Engineer: The target is a bacterial cupin.

Target sequence: MKKLTILTTILTFFATAAYAGSSKATQEIFQAGTQKSFKGPDNLFTGDVQVDMVFPSNETAHYSGAYVTFQPGARTAWHLHPAGQHMVVTAGVGLTGTRDGKIVTIKTGDAVWCPPDIDHWHGATPDSPMTHLVLTGVLDGQNVIWKEKVTDEQYLGK

Starting binder: DVNIKKMTPEELAKYMREQIRAGKAGKKPKGKIAEEIAPYDEDDFMEALDNGMTPHEYFEMLGTI

Computed backbone of the complex, before any changes:
């Protein structure tokens, strides 16, 4: 009994000390080109879309970041973000639409706030690629609710 | 029934692998994962987990669009 008690205490002490030593906050650097990248899946996107992650959410900054590049004619499915999303166009010319049929052209340097509960889509124009930086909020572990694909008629405003 | 929000990354990965395998065997699960998590390619998800990504990282990545 004495040996088992001493061993348990030693293990707990070392684990606690190691954990305490690693708890000091430092800056995190997310180097360009080292984060995950993927092609937008065909069930969630129309056309060619490339996603380049920038940073994940964390315990205090409840949003993640990515650059998303749409080739001409490419767009997302309909979706909403439970905690909203900011978008900043960094290159090209894009479109964003809502269920009421409104479509807005967004140019390099433009920013969009999409509030929670608003179904929307975004993408490039038919003739120009678009890249945007997105900052996507996280609420209760969720950042998106996907809906159906945006048809060509919806995309073109017909 | 199952509260996926309180699972560790390891527990959630195990749970979701089991649900996907059950669905491929014809026992389609009716859990909240399919209804509350964005639609996803199950084979791509399984490959991402095999390459060391957690389920939370995968779904956050898919929703950062």
């Amino acid at each position: 009994m004495k040996k088992l008690t001493i061993l348990t205490t030693i293990l707990t002490f070392f684990a606690t000390a190691a954990y305490a030593g690693s708890s000091k906050a430092t800056q995190e650097i997310f180097q360009a080109g080292t984060q995950k990248s993927f092609k937008g899946p065909d069930n969630l996107f129309t056309g060619d879309v490339q996603v380049d992650m920038v940073f994940p959410s964390n315990e205090t900054a409840h949003y993640s970041g990515a650059y998303v590049t749409f080739q001409p004619g490419a767009r997302t499915a309909w979706h909403l973000h439970p905690a909203g999303q900011h978008m900043v166009v960094t290159a090209g010319v894009g479109l964003t639409g809502t269920r009421d049929g409104k479509i807005v052209t967004i140019k390099t340097g433009d920013a969009v706030w999409c509030p929670p509960d608003i179904d929307h889509w975004h993408g490039a124009t038919p003739d120009s690629p678009m890249t945007h930086l997105v900052l996507t909020g996280v609420l209760d572990g969720q950042n998106v609710i996907w809906k159906e694909k945006v048809t060509d008629e919806q995309y073109l405003g017909k | 029934d199952v509260n996926i929000k309180k699972m560790t990354p390891e527990e959630l990965a195990k749970y979701m692998r089991e649900q996907i395998r059950a669905g491929k065997a014809g026992k389609k699960p009716k859990g909240k994962i399919a209804e509350e998590i964005a639609p996803y390619d199950e084979d791509d998800f399984m490959e991402a987990l095999d390459n060391g990504m957690t389920p939370h990282e995968y779904f956050e990545m898919l929703g950062t669009i």

Analyst: All structures and binding outcomes here are computed, not measured.

Engineer: Imagine a candidate that differs from the starting binder only by E60A. How would its affinity compare?

Analyst: Binder E60, in helix 4, hydrogen-bonds to the side chain and backbone of target S57 and rests against S64, while its own backbone bonds to N143. Predicted affinity is lower with alanine. No reliable pose emerges, but losing the carboxylate that holds S57 is a plausible cause. The starting binder remains the working design.

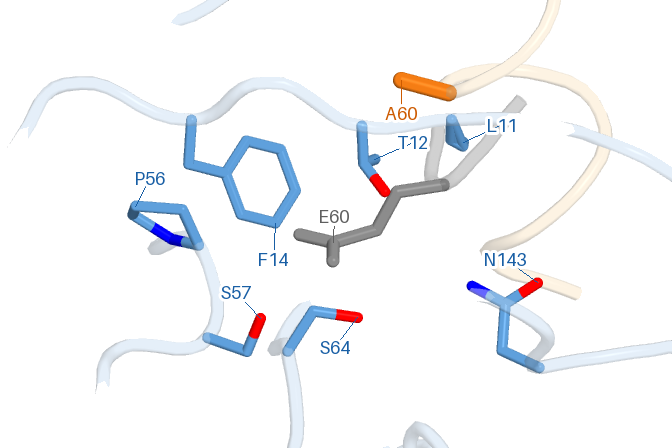
E60A near target P56, S57, S64 and N143, with the old side chain gray, the new one orange and target residues blue. In every panel, a dashed line is a polar contact in that particular model; the discussion ignores those that don't recur across predictions.

Engineer: Should I expect T64N to boost binding?

Analyst: Binder T64, in helix 4, lies against target M53, S64, G65 and A66 and hydrogen-bonds to S64. Expect a decline. The candidate's placement is uncertain, though asparagine may fit this strand surface poorly without threonine's methyl group and short branched shape.

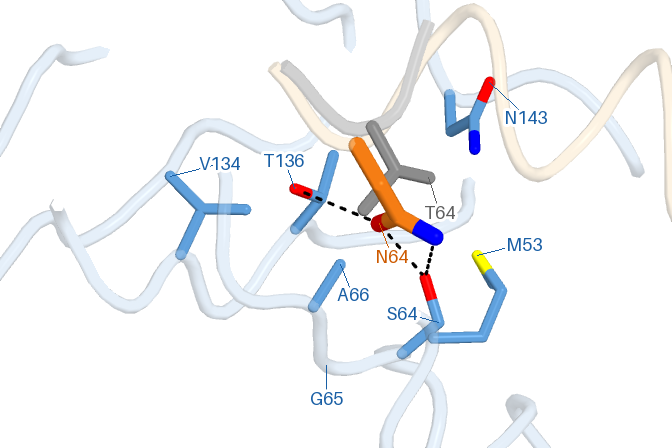
T64N beside target M53, S64, G65 and A66.

Engineer: I'm worried G63L+I65L might wreck binding. Should I be?

Analyst: Binder G63, in helix 4, only grazes target H81, T136, N143 and V144, and the terminal I65 nestles against F45, H79 and W146. Binding is predicted to worsen, and there is no dependable pose to inspect. Leucine could crowd position 63 or fit less well at 65, but this pair cannot tell us which.

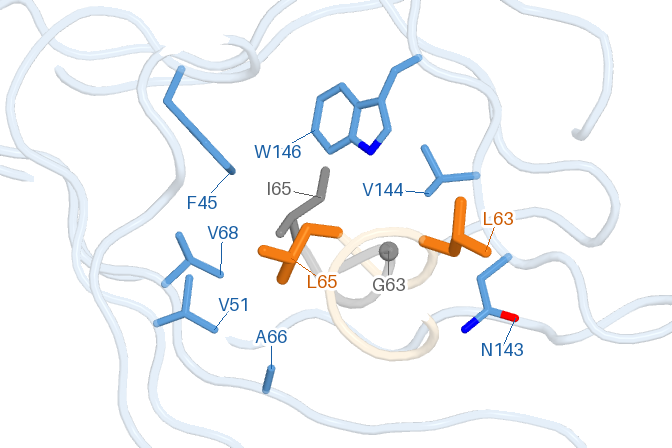
G63L+I65L among target F45, N143, V144 and W146.

Engineer: Does P39A make a better or a worse binder?

Analyst: Binder P39, in helix 2, just brushes target N43 and L44. The prediction is a far better binder, so this becomes the working design. The backbone of A39 hydrogen-bonds to target N43, and the pose shifts, bringing binder K32 onto target Q142 and binder I33 onto G141. Some contacts go, including binder I65 with target H79. Proline lacks a backbone NH and constrains a helix, so removing it probably lets helix 2 settle against these loops.

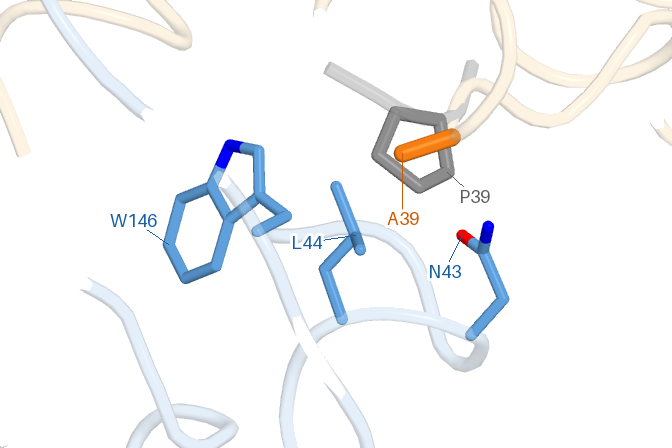
P39A with target N43, L44 and W146.

Engineer: Picture the working design with only E60S added. Where does its affinity stand?

Analyst: Binder E60 now touches target P56 and S64 and still hydrogen-bonds to S57. Modelled affinity is lower, so glutamate stays. Serine makes only glancing contact with target M53 and is presumably too short to reach S57. New helix 2 contacts, including a salt bridge from binder K32 to target D140, apparently don't compensate.

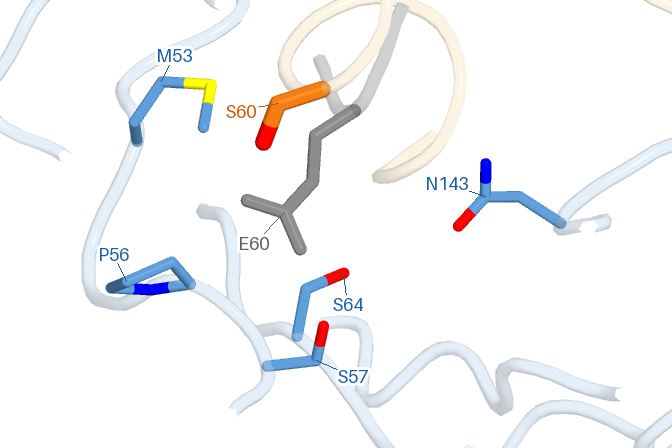
E60S near target M53, P56, S57 and S64.

Engineer: Is Q19T+A38S likely to boost binding?

Analyst: Neither binder Q19, in helix 1, nor A38, in helix 2, has a lasting contact with the target. A boost is predicted, and both mutations are carried forward. The new residues make no steady contact either. Elsewhere, binder K32 gains a salt bridge to target D140 and binder E35 engages Q142 and I145, while binder E60 loses its bond to the S57 side chain. Any effect seems indirect, and neither mutation can be credited alone.

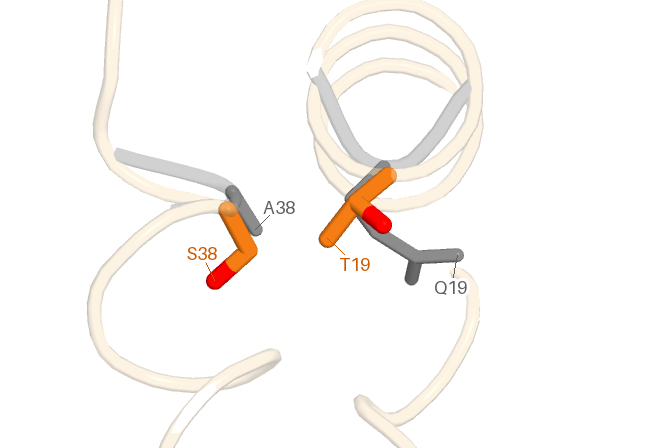
Q19T+A38S, with no target residue close enough to draw.

Engineer: Should I worry that E36H+M53E will damage binding?

Analyst: Binder E36, in helix 2, hydrogen-bonds to the backbones of target N143 and V144 and to the N143 side chain. Binder M53, in a loop, leans on target F38. Yes, binding is predicted to weaken, so the pair is dropped. H36 holds V144 but loses N143, and E53 trades the aromatic contact for a salt bridge with target K36. Binder K32 also leaves target D140. Either mutation could be responsible.

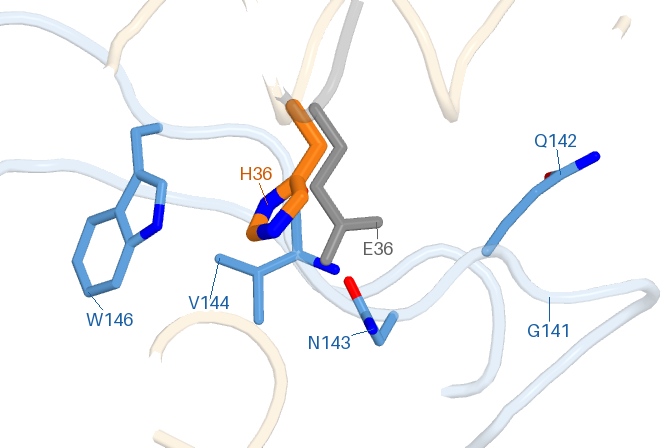
E36H beside target Q142, N143 and V144.

Engineer: How do you assess E36Q: a better binder or a worse one?

Analyst: Binder E36 starts with those same bonds to target N143 and V144. The candidate is computed to be a better binder and becomes the working design. Glutamine preserves the bonds, and binder E60 regains its contacts with the side chains of target S57 and S64. An amide has glutamate's reach but carries no charge and can donate as well as accept hydrogen bonds, which may suit exposed loop backbone better.

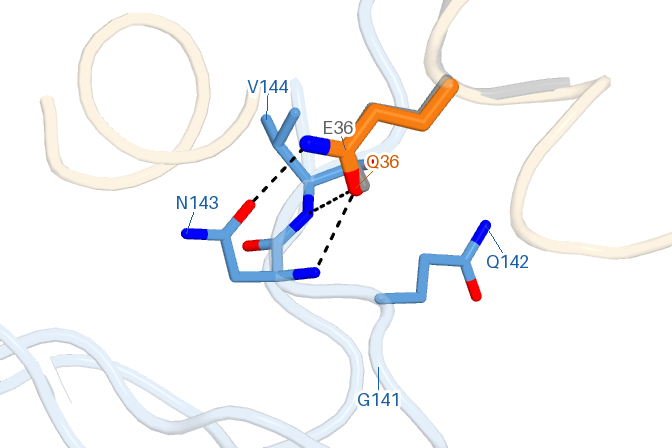
E36Q along target G141, Q142, N143 and V144.

Engineer: Suppose the only difference is T64M. How does affinity compare?

Analyst: Binder T64 sits against target S64 and G65, hydrogen-bonding to S64 and, through its backbone, to Q85 and T136. Predicted affinity is far lower. Methionine retains the backbone bonds and touches target M53, S64 and A66, but the hydrogen bond to S64 is gone. Extra hydrophobic contact seems a poor substitute for a compact side chain with a hydroxyl.

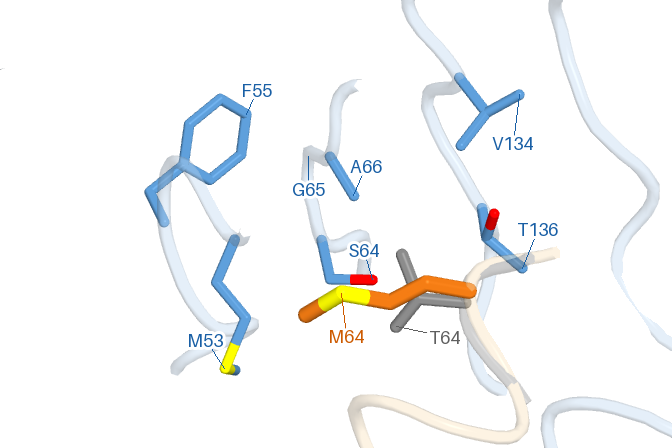
T64M against target M53, S64, G65 and A66.

Engineer: Can I expect a gain from K32R?

Analyst: Binder K32, in helix 2, forms a salt bridge with target D140 and lies against Q142, to which its backbone also bonds. No, expect about the same binding, so lysine stays. Arginine keeps those interactions, adds a side-chain bond to Q142 and reaches target L139. The shared positive charge may already provide most of what this site offers.

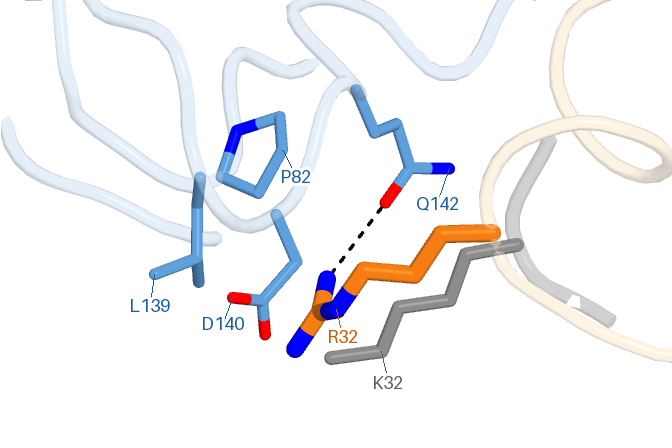
K32R near target L139, D140 and Q142.

Engineer: I'm concerned that I33Y+Q36Y could spoil binding. Is that justified?

Analyst: In helix 2, binder I33 covers target G141, and binder Q36 bonds to the backbones of N143 and V144. Yes, binding is predicted to be far worse. Y33 touches G141 and Q142. Y36 still bonds to the N143 side chain and touches V144, but loses the bonds to the target backbone. The rings may be too bulky to follow this loop, though their effects can't be separated.

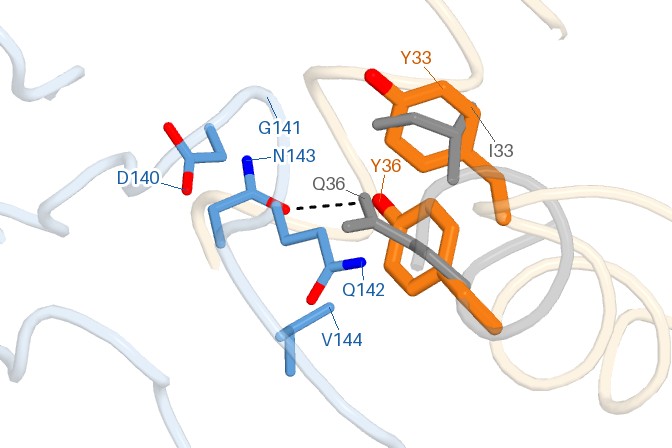
I33Y+Q36Y along the target loop from D140 to V144.

Engineer: Would A39P+N51K leave us with a better or a worse binder?

Analyst: Binder A39 bonds through its backbone to target N43 and touches W146, while binder N51, in helix 3, has no stable contact. The prediction is a much worse binder. Proline still touches W146 but loses the N43 bond, and K51 finds no steady partner. The pose shifts, taking binder K32 and I33 off target Q142 and G141. This mirrors P39A, making proline the likelier cause, although N51K isn't tested alone.

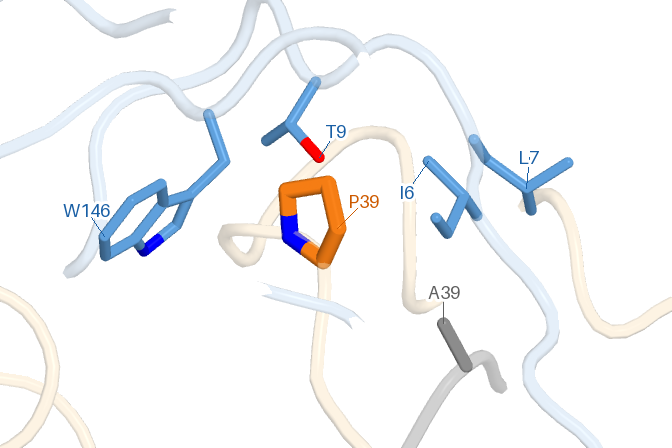
A39P, with the old binder laid onto the new pose, near target I6, L7, T9 and W146.

Engineer: Imagine changing only T64Y. What happens to affinity?

Analyst: Binder T64 tucks against target G65 and bonds to S64, Q85 and T136. Computed affinity is far lower, and the candidate can't be placed with confidence. Tyrosine has a hydroxyl, but carries it at the end of a large ring. Together with asparagine and methionine, it suggests that this site fits threonine's size and shape closely.

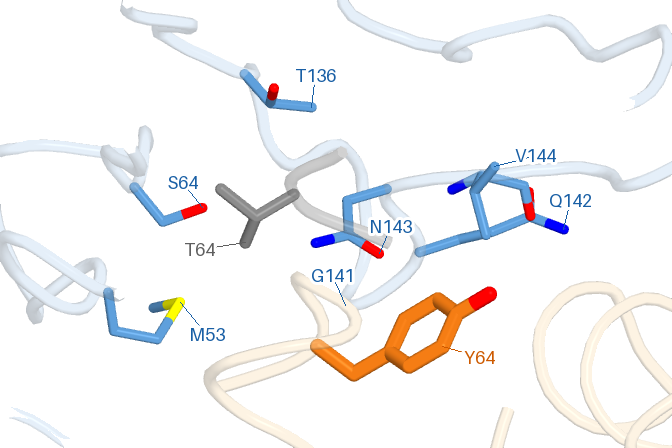
T64Y, laid onto the earlier design's pose, among target M53, S64, T136 and N143.

Engineer: Should I expect E57D+G63S to strengthen binding?

Analyst: Binder E57, in helix 4, forms a salt bridge with target K36, and binder G63 skims H81, T136, N143 and V144. No, expect a steep decline. D57 keeps the bridge and touches target F38, while S63 hydrogen-bonds to target N143. Binder E60, however, loses its bonds to target S57. Since the bridge survives, suspicion falls on serine, but the pair doesn't settle it.

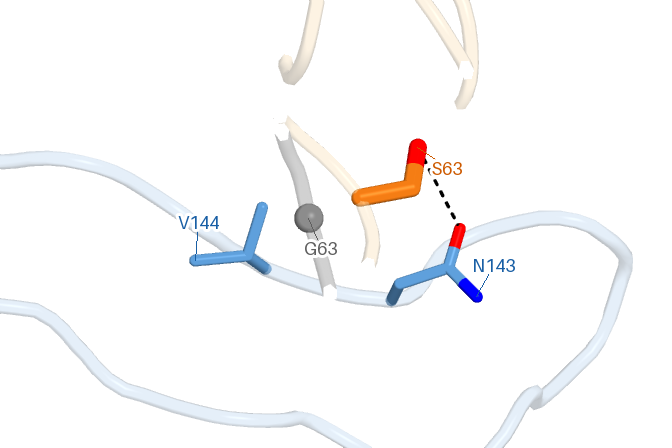
G63S beside target N143 and V144.

Engineer: Need I worry about G63S on its own?

Analyst: The working design still has glycine there, in light contact with the same residues. Yes, binding is predicted to worsen sharply, even without E57D. Serine again bonds to target N143, and binder E60 again lets go of target S57. Even a small side chain probably nudges helix 4 out of position, so the new hydrogen bond comes at the cost of existing ones.

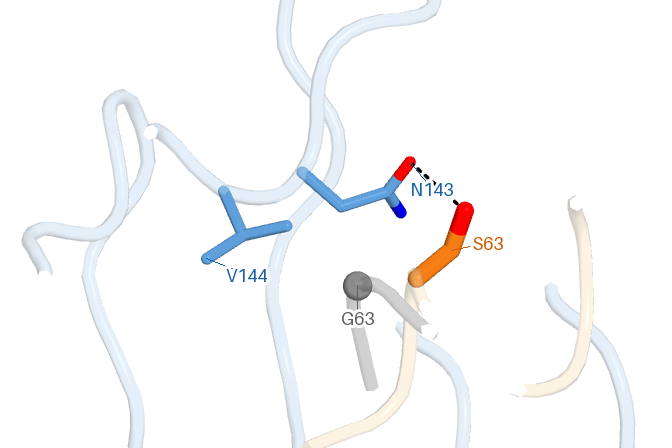
G63S alone, with target N143 and V144.

Engineer: And does G63Y turn it into a better or a worse binder?

Analyst: It replaces that same binder glycine, which passes close to target T136, N143 and V144. The modelled result is a far worse binder. No trustworthy pose shows the new contacts, but if serine already crowds this spot, an aromatic ring is unlikely to fit.

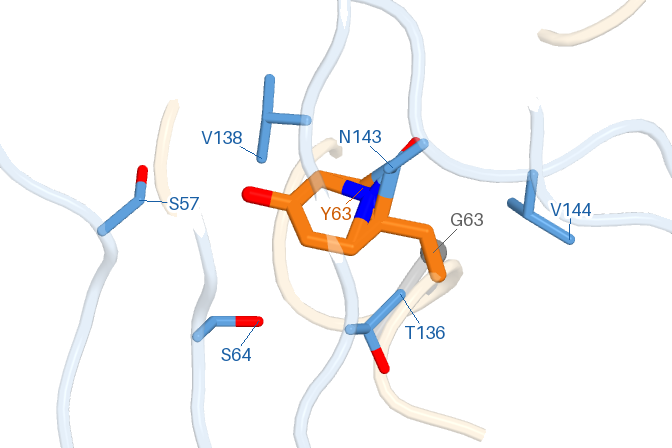
G63Y among target T136, V138, N143 and V144.

Engineer: Take a candidate differing only by Q36I. How would its affinity compare?

Analyst: Binder Q36 hydrogen-bonds to the side chain of target N143 and the backbones of N143 and V144. Predicted affinity is lower. Isoleucine rests against target Q142 and V144 without those bonds, and binder K32 and E35 lose their bonds to Q142 too. The loop appears to need a polar partner here, which packing alone can't replace.

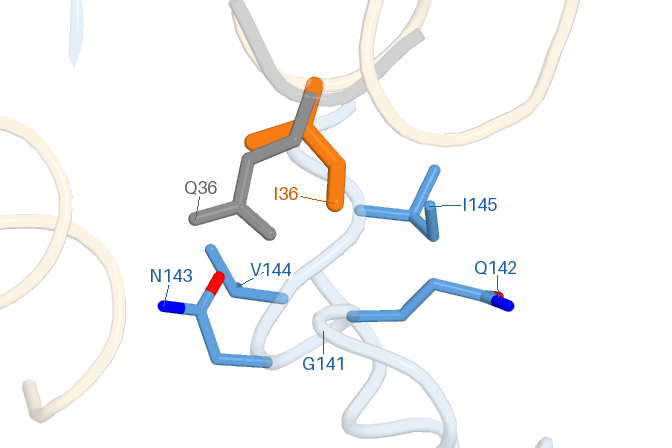
Q36I near target Q142, N143 and V144.

Engineer: Would you expect a boost from E60L?

Analyst: Binder E60 bonds to the side chain and backbone of target S57, touches S64 and bonds through its own backbone to N143. No, I expect a large decline. Leucine keeps the backbone bond and lies against N143, but its side chain cannot hydrogen-bond to S57. As with alanine and serine, the likely problem is losing a polar group with enough reach.

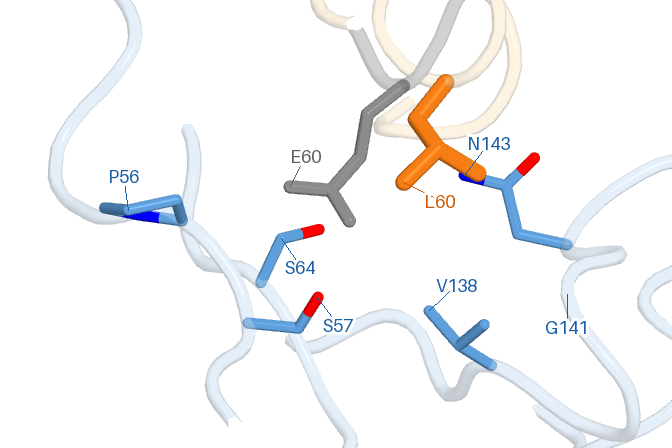
E60L near target P56, S57, S64 and N143.

Engineer: Which design comes out best overall?

Analyst: The one carrying Q19T+E36Q+A38S+P39A. It is predicted to bind far better than the starting binder, and its interface is modelled with confidence.

Final binder: DVNIKKMTPEELAKYMRETIRAGKAGKKPKGKIAEQISAYDEDDFMEALDNGMTPHEYFEMLGTI

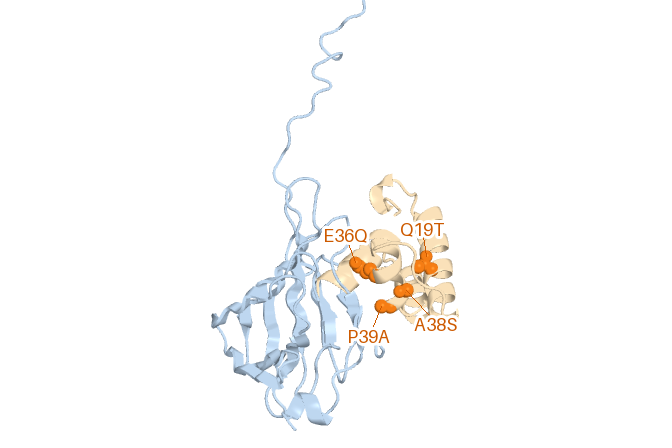
The whole final complex, with the target pale blue, the binder pale orange and side chains that differ from the start as orange spheres.

Engineer: What does this target want from a binder?

Analyst: The predictions favor a closely fitted helix 4. That means glutamate at 60 to reach target S57, glycine at 63 where room seems scarce, and threonine at 64 to bond with target S64. Around them, binder M53, M61, L62 and I65 cover a hydrophobic surface that includes target F38, and binder E57 pairs with target K36, though none of these is tested alone.

In helix 2, they favor alanine over proline at 39, and glutamine at 36 to bond with target N143 and V144. At 32, lysine and arginine serve about equally opposite target D140. Binder T19 and S38 are favored as a pair, without a clear structural reason.

For predicted binding, avoid proline at 39, added side chains at 63, larger residues at 64, short or nonpolar ones at 60, and isoleucine or probably rings at 36. An added contact is a poor bargain when it displaces the hydrogen bonds that appear to seat these helices.